# Reshaping a minibinder against a bacterial DUF3467 protein

A tryptophan in a loop is the landmark of this site on a bacterial DUF3467 domain-containing protein. The starting design, an 85-residue minibinder with three helices, gathered four side chains around it.

Target sequence: MTMEDKTPQEKAEDQAGQIRWDGSRMRTTYANVCNVSSTREEVALMFGVNKNWHPSQKDLVIELSDRVIINPYAAKRLAILLANTMNEYEKRFGVISLEMPDVTPQ

Starting binder: GEEERKKRVVASSAKQIRDFVRNLAKNNPGLSAEEFKERAENFFGGLIFFLVMWQQQGLIPKFSQKDYEYLYDVFEEEVEKQLAQ

Computed backbone of the complex, before any changes:
């Protein structure tokens, strides 16, 4: 079987070129919040949960579970990858309308 | 103006709540009431976090306490409606 005869999924399952996925240390963490910050040299992706919120609460307290630090080039590549993934998601499952005025940055 | 833009974002948030909760119930009829509530609460908590964060970043207008109470009431009402069905 040649690489040209395989679907992208079959290539991943058979070992796509130079990529081998080793998930033996991978943890699964549920998050309903994400925050992103940066310095000149680092971009931090922080994930966590907002649980049991009620409007009578004075503060919004987020339980952070994971912080991932990547360089700014990797962060820009990740942004593109995520945008493409969500575009394909919406083609398959429908548009997710957020209807957020003035959210598009220049 | 600013108040009209806020009203549109509040209305959009209410629609997102109703749509998510209705679809959760429709697409997962075998969920227990407890599991259904947990999934709905996870969505709602995430929405509230992003609304607060985007207000702090100046990306959307600031909500009043009554706006947050309204969204909470929308959430509670829709969850109760779906559990009653």
């Amino acid at each position: 079987m040649t690489m040209e005869d395989k679907t992208p999924q079959e290539k991943a399952e058979d070992q796509a070129g130079q990529i081998r996925w080793d998930g033996s240390r991978m943890r699964t963490t549920y998050a309903n919040v994400c925050n992103v910050s940066s310095t000149r040299e680092e971009v931090a992706l922080m994930f966590g949960v907002n649980k049991n919120w009620h409007p009578s609460q004075k503060d919004l307290v987020i339980e952070l579970s994971d912080r991932v630090i990547i360089n700014p080039y990797a962060a820009k590549r990740l942004a593109i990858l995520l945008a493409n993934t969500m575009n394909e998601y919406e083609k398959r499952f429908g548009v997710i309308s957020l209807e957020m005025p003035d959210v598009t940055p220049q | 103006g600013e108040e009209e833009r806020k009203k549109r974002v509040v209305a959009s948030s209410a629609k997102q709540i109703r749509d998510f909760v209705r679809n959760l119930a429709k697409n997962n009829p075998g969920l227990s009431a407890e599991e259904f509530k947990e999934r709905a609460e996870n969505f709602f908590g995430g929405l509230i976090f992003f609304l607060v964060m985007w207000q702090q970043q100046g990306l959307i207008p600031k909500f009043s306490q009554k706006d947050y109470e309204y969204l909470y009431d929308v959430f509670e009402e829709e969850v109760e409606k779906q559990l009653a069905q």

Structures and outcomes alike were computed, with a prediction rather than an experiment deciding how each design fared.

That tryptophan, the target's Trp53, was met by the binder's Phe44, Ile48, Tyr68 and Tyr72. Binder helix 2 also lay against the target strand from Asn32 to Asn35, while helix 1 reached the loop around target Glu99. Each variant was built on, and compared with, the best design so far, called the template.

## Q16E

Gln16, in binder helix 1, hydrogen-bonded to the backbone of target Leu98. Changing it to glutamate was predicted to be neutral, and the template stayed. Glu16 only grazed Leu98, while binder Val9 gained contact with target Glu99. The original bond apparently contributed little, or the new contact offset its loss.

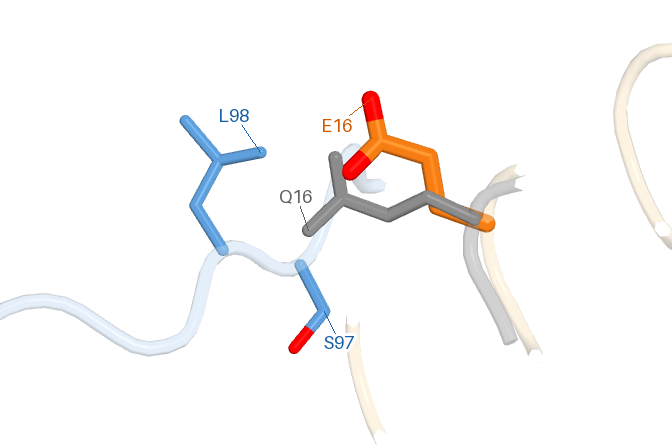
Q16E beside target Ser97 and Leu98, with the old side chain gray, the new one orange and target residues blue. Only one of the repeated predictions is pictured each time, with dashes for its possible hydrogen bonds; the text counts only contacts that most of the models share.

## N42D

In helix 2, the binder's Asn42 rested against target Tyr30 and bonded through its backbone to target Asn32. The aspartate variant scored level with the template and was set aside. Asp42 kept both contacts and added a hydrogen bond to Tyr30, though binder Ile60 left target Met100. A charged group gives up favorable bonds with water to make such a contact, which may have canceled any gain.

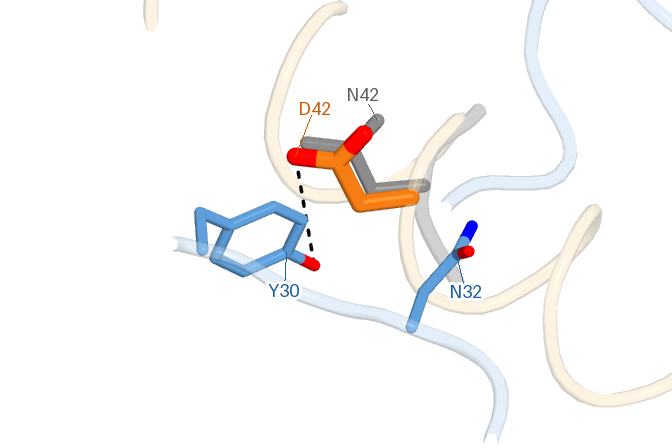
N42D with target Tyr30 and Asn32.

## L59H and Y72F

Leu59, in a binder loop, brushed target Pro101 and Asp102, while Tyr72 in helix 3 lay against target Trp53, His54 and Pro55. Changing both left computed binding about the same, and neither change was kept. His59 stayed marginal, and binder Ile60 lost contact with target Met100. Phe72 retained all three partners, suggesting that the ring mattered more than its hydroxyl.

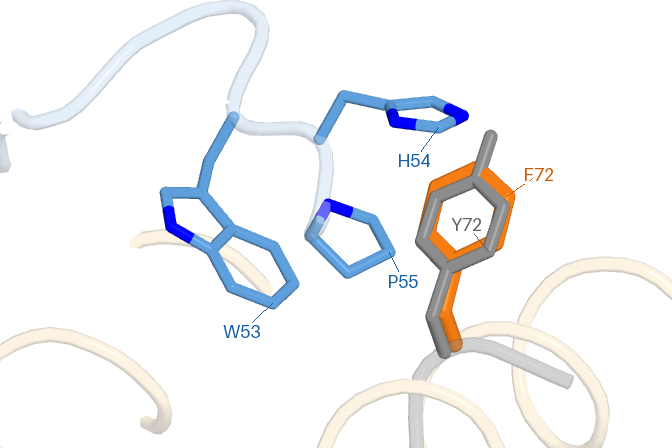
Y72F with target Trp53, His54 and Pro55.

## S12E and F50W

The binder's Ser12, in helix 1, touched target Glu99, and its Phe50, in helix 2, sat against target Cys34. This variant ranked lower and was dropped. Glu12 brought a negative charge close to Glu99, while Trp50 contacted target Val33 and Cys34 and bonded to the backbone of Asn32. Charge repulsion was a plausible cause, but the bulkier ring could also have contributed.

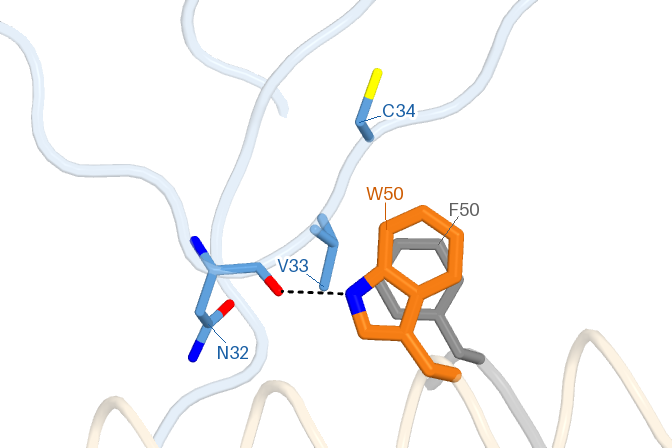
F50W with target Asn32, Val33 and Cys34.

## F50R and L59V

These changes replaced binder Phe50, which lay on target Cys34, and binder Leu59, at the fringe of target Pro101 and Asp102. Predicted affinity decreased, so the template stood. Neither new side chain held a steady contact, and binder Phe49 also lost Cys34. A flexible, charged arginine probably covered this nonpolar patch poorly, although its effect was not separated from the valine's.

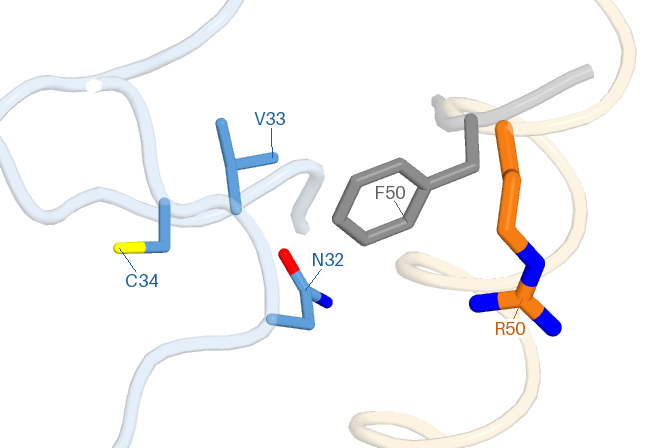
F50R with target Asn32, Val33 and Cys34.

## G45S

Gly45, in binder helix 2, made a backbone hydrogen bond to target Asn50. With serine there, computed binding went up, and the variant became the template. Ser45 kept that bond, nestled against target Asn50 and Lys51, and bonded to the backbone of Asn52 and Trp53. A small hydroxyl side chain can both donate and accept hydrogen bonds, which likely suited the tight space along this loop.

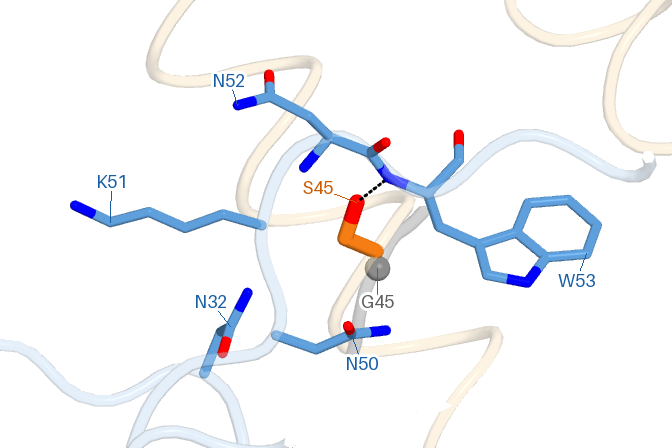
G45S with target Asn32, Asn50, Lys51, Asn52 and Trp53.

## I48V

Binder Ile48, also in helix 2, leaned on target Trp53. Shortening it to valine was predicted to be neutral, and isoleucine stayed. Val48 still reached the tryptophan, so the extra carbon seemed dispensable.

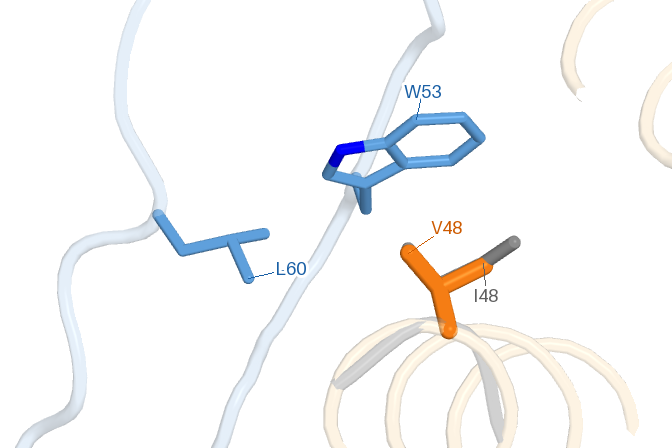
I48V with target Trp53 and Leu60.

## E41D

The binder's Glu41, in helix 2, lay against target Asn52 and hydrogen-bonded to its backbone. The aspartate variant scored above the template and replaced it. Asp41 kept the bond but lost the packing, so the contacts did not explain the gain. Possibly the shorter side chain had less flexibility to give up in forming the same bond.

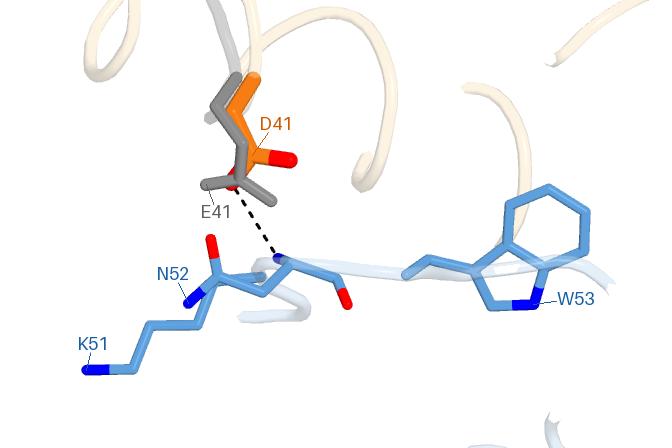
E41D with target Lys51, Asn52 and Trp53.

## S12I and I48V

Binder Ser12 touched target Glu99, and binder Ile48 touched target Trp53. With isoleucine and valine in their places, the variant ranked alongside the template and was not adopted. Both contacts persisted, and binder Arg5 gained a bond to the backbone of Glu99. Since I48V alone had been neutral, position 12 appeared to tolerate a larger, uncharged side chain.

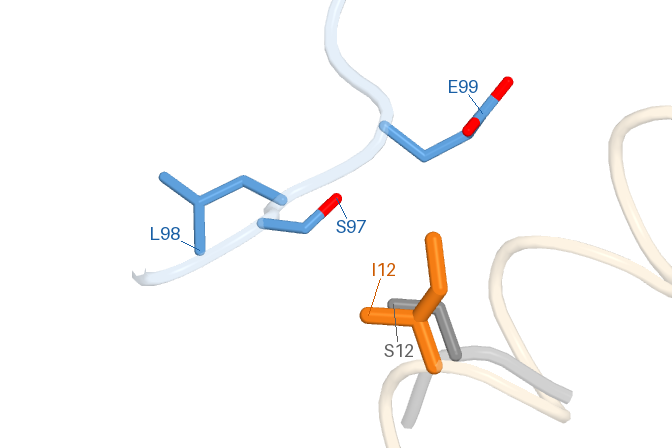
S12I with target Ser97, Leu98 and Glu99.

## V52Y

Val52, in binder helix 2, sat against target Leu60. Tyrosine made no appreciable difference to predicted affinity, so valine remained. Tyr52 kept the contact and bonded to the backbone of target Lys58, while binder Phe49 also reached Leu60. There seemed to be room for a ring, but the added contacts brought no evident benefit.

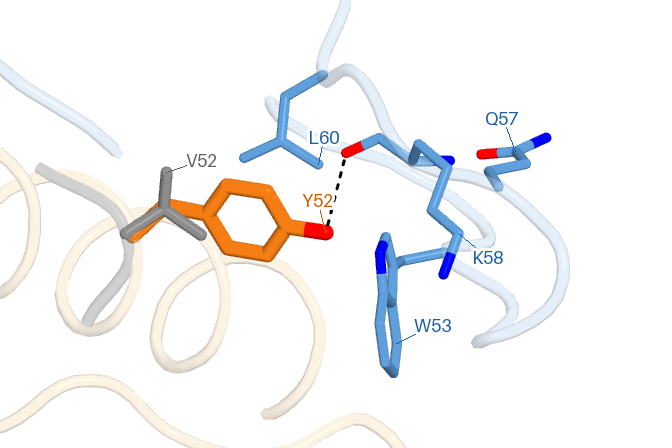
V52Y with target Trp53, Gln57, Lys58 and Leu60.

## S12V

Here binder Ser12, next to target Glu99, became valine. Computed binding held steady, and the template was retained. Val12 rested on Glu99 as isoleucine had, suggesting that a nonpolar group fitted but found little extra to grip.

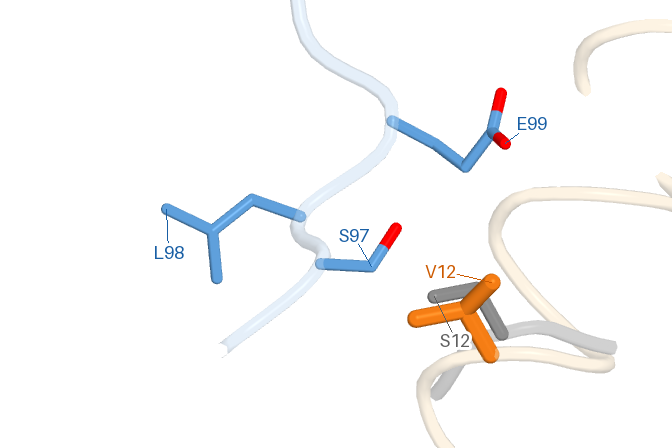
S12V with target Ser97, Leu98 and Glu99.

## R5Y and F49Y

In the template, Arg5 of binder helix 1 lay against target Pro101, while Phe49 of helix 2 covered target Val33, Cys34 and Ile62. The double change was predicted to be beneficial, and both tyrosines entered the template. Tyr5 rested on target Glu99 and bonded to its backbone. Tyr49 preserved the phenylalanine's packing and added a bond to the backbone of Cys34. Tyrosine can cover a surface while satisfying an exposed backbone group, which may explain the gain, but neither change was tested alone.

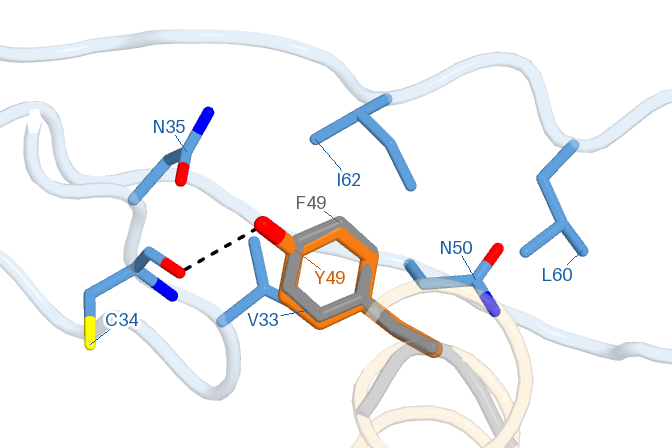
F49Y with target Val33, Cys34, Asn35, Asn50, Leu60 and Ile62.

## Y5F and F44L

Binder Tyr5 packed and hydrogen-bonded at target Glu99, and binder Phe44, in helix 2, flanked target Trp53. The variant changing both scored on a par with the template, which stayed. Phe5 lost the bond and scarcely reached Glu99, while Leu44 maintained contact with Trp53. Unless the two effects canceled, neither the hydroxyl at 5 nor the ring at 44 was essential.

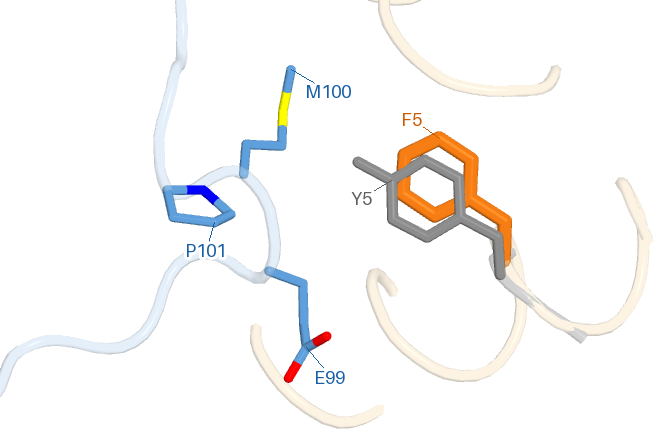
Y5F with target Glu99, Met100 and Pro101.

## N42G and V52Y

The binder's Asn42 contacted target Tyr30 and Asn32, and its Val52 contacted target Leu60. Together, glycine and tyrosine were predicted to be neutral and were not carried forward. Gly42 lost Tyr30 but kept the backbone bond to Asn32, which needs no side chain. Tyr52 touched Leu60 and bonded to the backbone of target Lys58, and binder Tyr49 gained Leu60. Either both changes were minor or they balanced out.

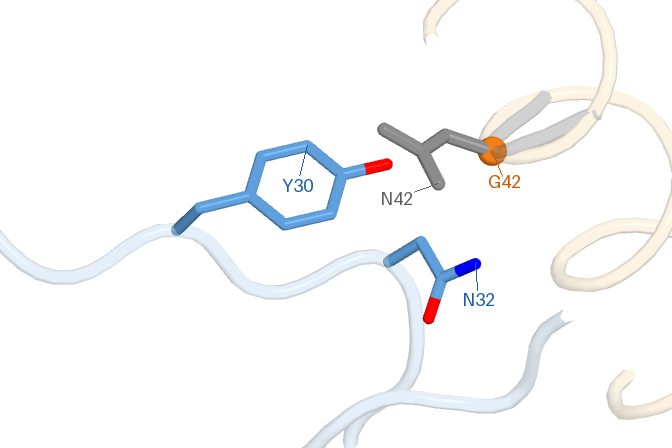
N42G with target Tyr30 and Asn32.

## F50Y

Binder Phe50 now lay across target Val33 and Cys34. Adding a hydroxyl left the variant ranking about equally, so phenylalanine stayed. Tyr50 remained on Val33 but traded packing against Cys34 for a bond to its backbone, apparently an even exchange.

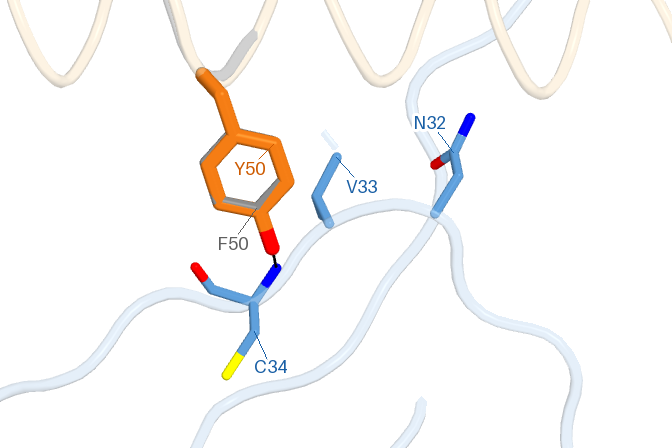
F50Y with target Asn32, Val33 and Cys34.

## V52Y

Binder Val52, still against target Leu60, was changed by itself on the current template. Predicted affinity was essentially unchanged, and the change was not kept. Tyr52 and binder Tyr49 both touched Leu60, but this time no bond formed to target Lys58. The outcome was alike with or without that bond, suggesting it was incidental.

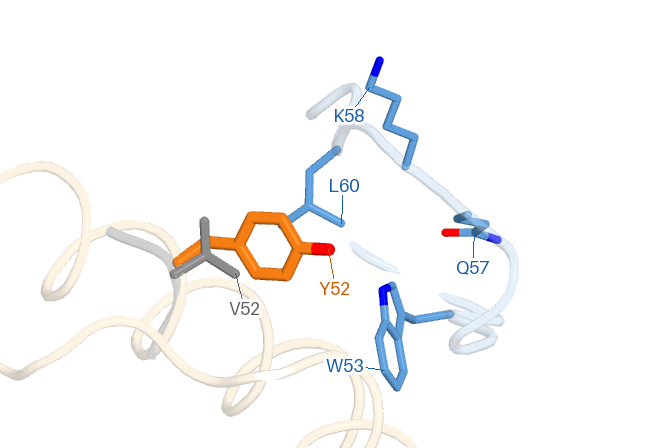
V52Y with target Trp53, Gln57, Lys58 and Leu60.

## S12T and Q16W

In this template, binder Ser12 and Gln16 both bonded to the backbone of target Ser97, and Ser12 also touched target Glu99. Computed binding went down sharply with the pair of changes, and both were discarded.

Thr12 merely skimmed target Pro101, and Trp16 hardly met Ser97. Binder Tyr5 lost its hold on Glu99, as did the salt bridge from binder Arg8. Instead, binder Tyr5 and Val9 met target Met100, and binder Trp54 met target Leu98. The target loop seemed to have shifted along helix 1. Because position 12 had accepted valine and isoleucine, the bulky tryptophan was the likelier cause, though it was not tested alone.

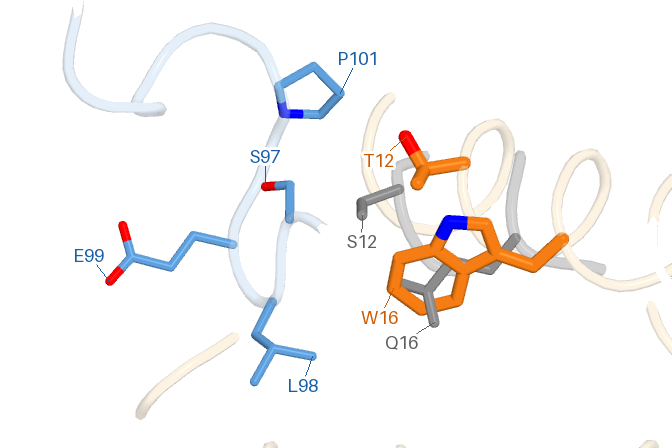
S12T and Q16W with target Ser97, Leu98, Glu99 and Pro101.

## N42G

Binder Asn42, which touched target Tyr30 and bonded to target Asn32, was changed to glycine on its own. The variant scored much like the template and did not replace it. The backbone bond survived, the Tyr30 contact disappeared, and binder Asp41 gained contact with target Lys51. Together with N42D, this suggested that the side chain here mattered little.

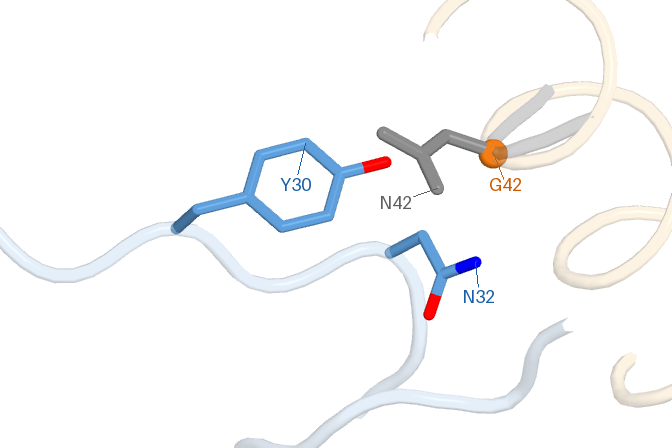
N42G with target Tyr30 and Asn32.

## S45G

Binder Ser45 engaged the target loop from Asn50 to Trp53. Returning it to glycine was predicted to be deleterious, so serine stayed. Gly45 kept only the backbone bond to Asn50. Binder Phe50 also lost target Val33 and Cys34, although binder Tyr49 gained target Leu60. The reversal supported the idea that serine secured the loop and perhaps helped seat helix 2 against the strand.

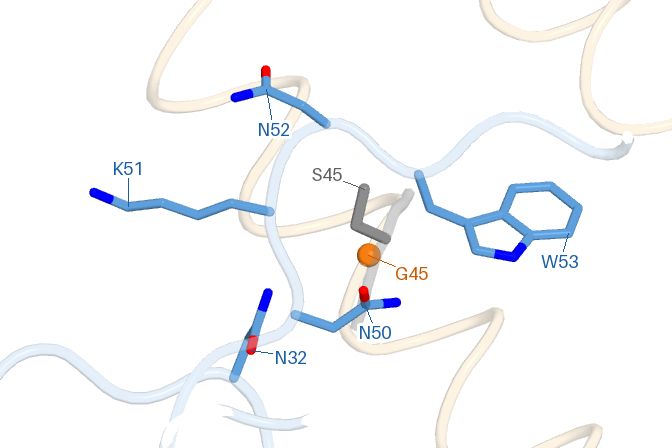
S45G with target Asn32, Asn50, Lys51, Asn52 and Trp53.

## The final design

The best design carried R5Y, E41D, G45S and F49Y. It ranked far higher than the start, and its interface was predicted with confidence.

Final binder: GEEEYKKRVVASSAKQIRDFVRNLAKNNPGLSAEEFKERADNFFSGLIYFLVMWQQQGLIPKFSQKDYEYLYDVFEEEVEKQLAQ

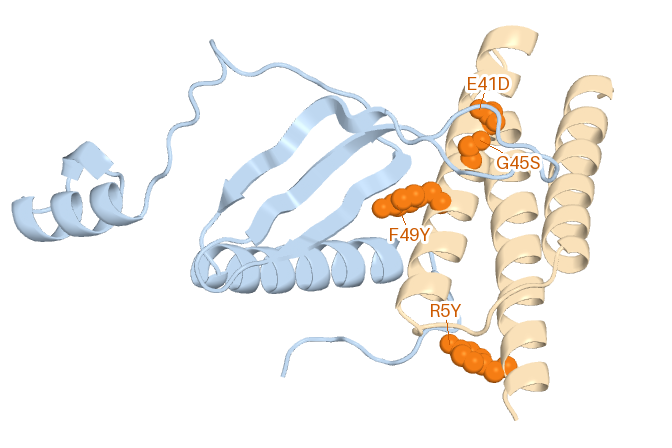
The final complex, with the target pale blue, the binder pale orange and side chains that differ from the start as orange spheres.

## What the target wants from a binder

The predictions favored short polar side chains facing the backbone of the target's Asn50 to Trp53 loop. Serine at binder position 45 had the clearest support, since adding it raised computed binding and removing it did the opposite. At position 41, aspartate was preferred to glutamate.

Target Trp53 was surrounded by nonpolar and aromatic groups at binder positions 44, 48, 68 and 72. The exact choice looked flexible at 44, 48 and 72, while 68 went untested. Against target Val33 and Cys34, the predictions supported aromatic rings: phenylalanine or tyrosine at binder position 50, and tyrosine at 49, whose benefit was seen only together with Tyr5. Binder positions 42 and 52 tolerated changes without rewarding extra hydrogen bonds.

Along the target's Ser97 to Met100 stretch, the favored arrangement kept binder Arg8 paired with Glu99, an uncharged residue at 12 and glutamine at 16, with Trp54, Leu59 and Ile60 against Met100. The predictions argued against glycine at binder position 45 and, more tentatively because each came in a double change, against a negative charge at 12, a bulky ring at 16, and arginine or tryptophan at 50.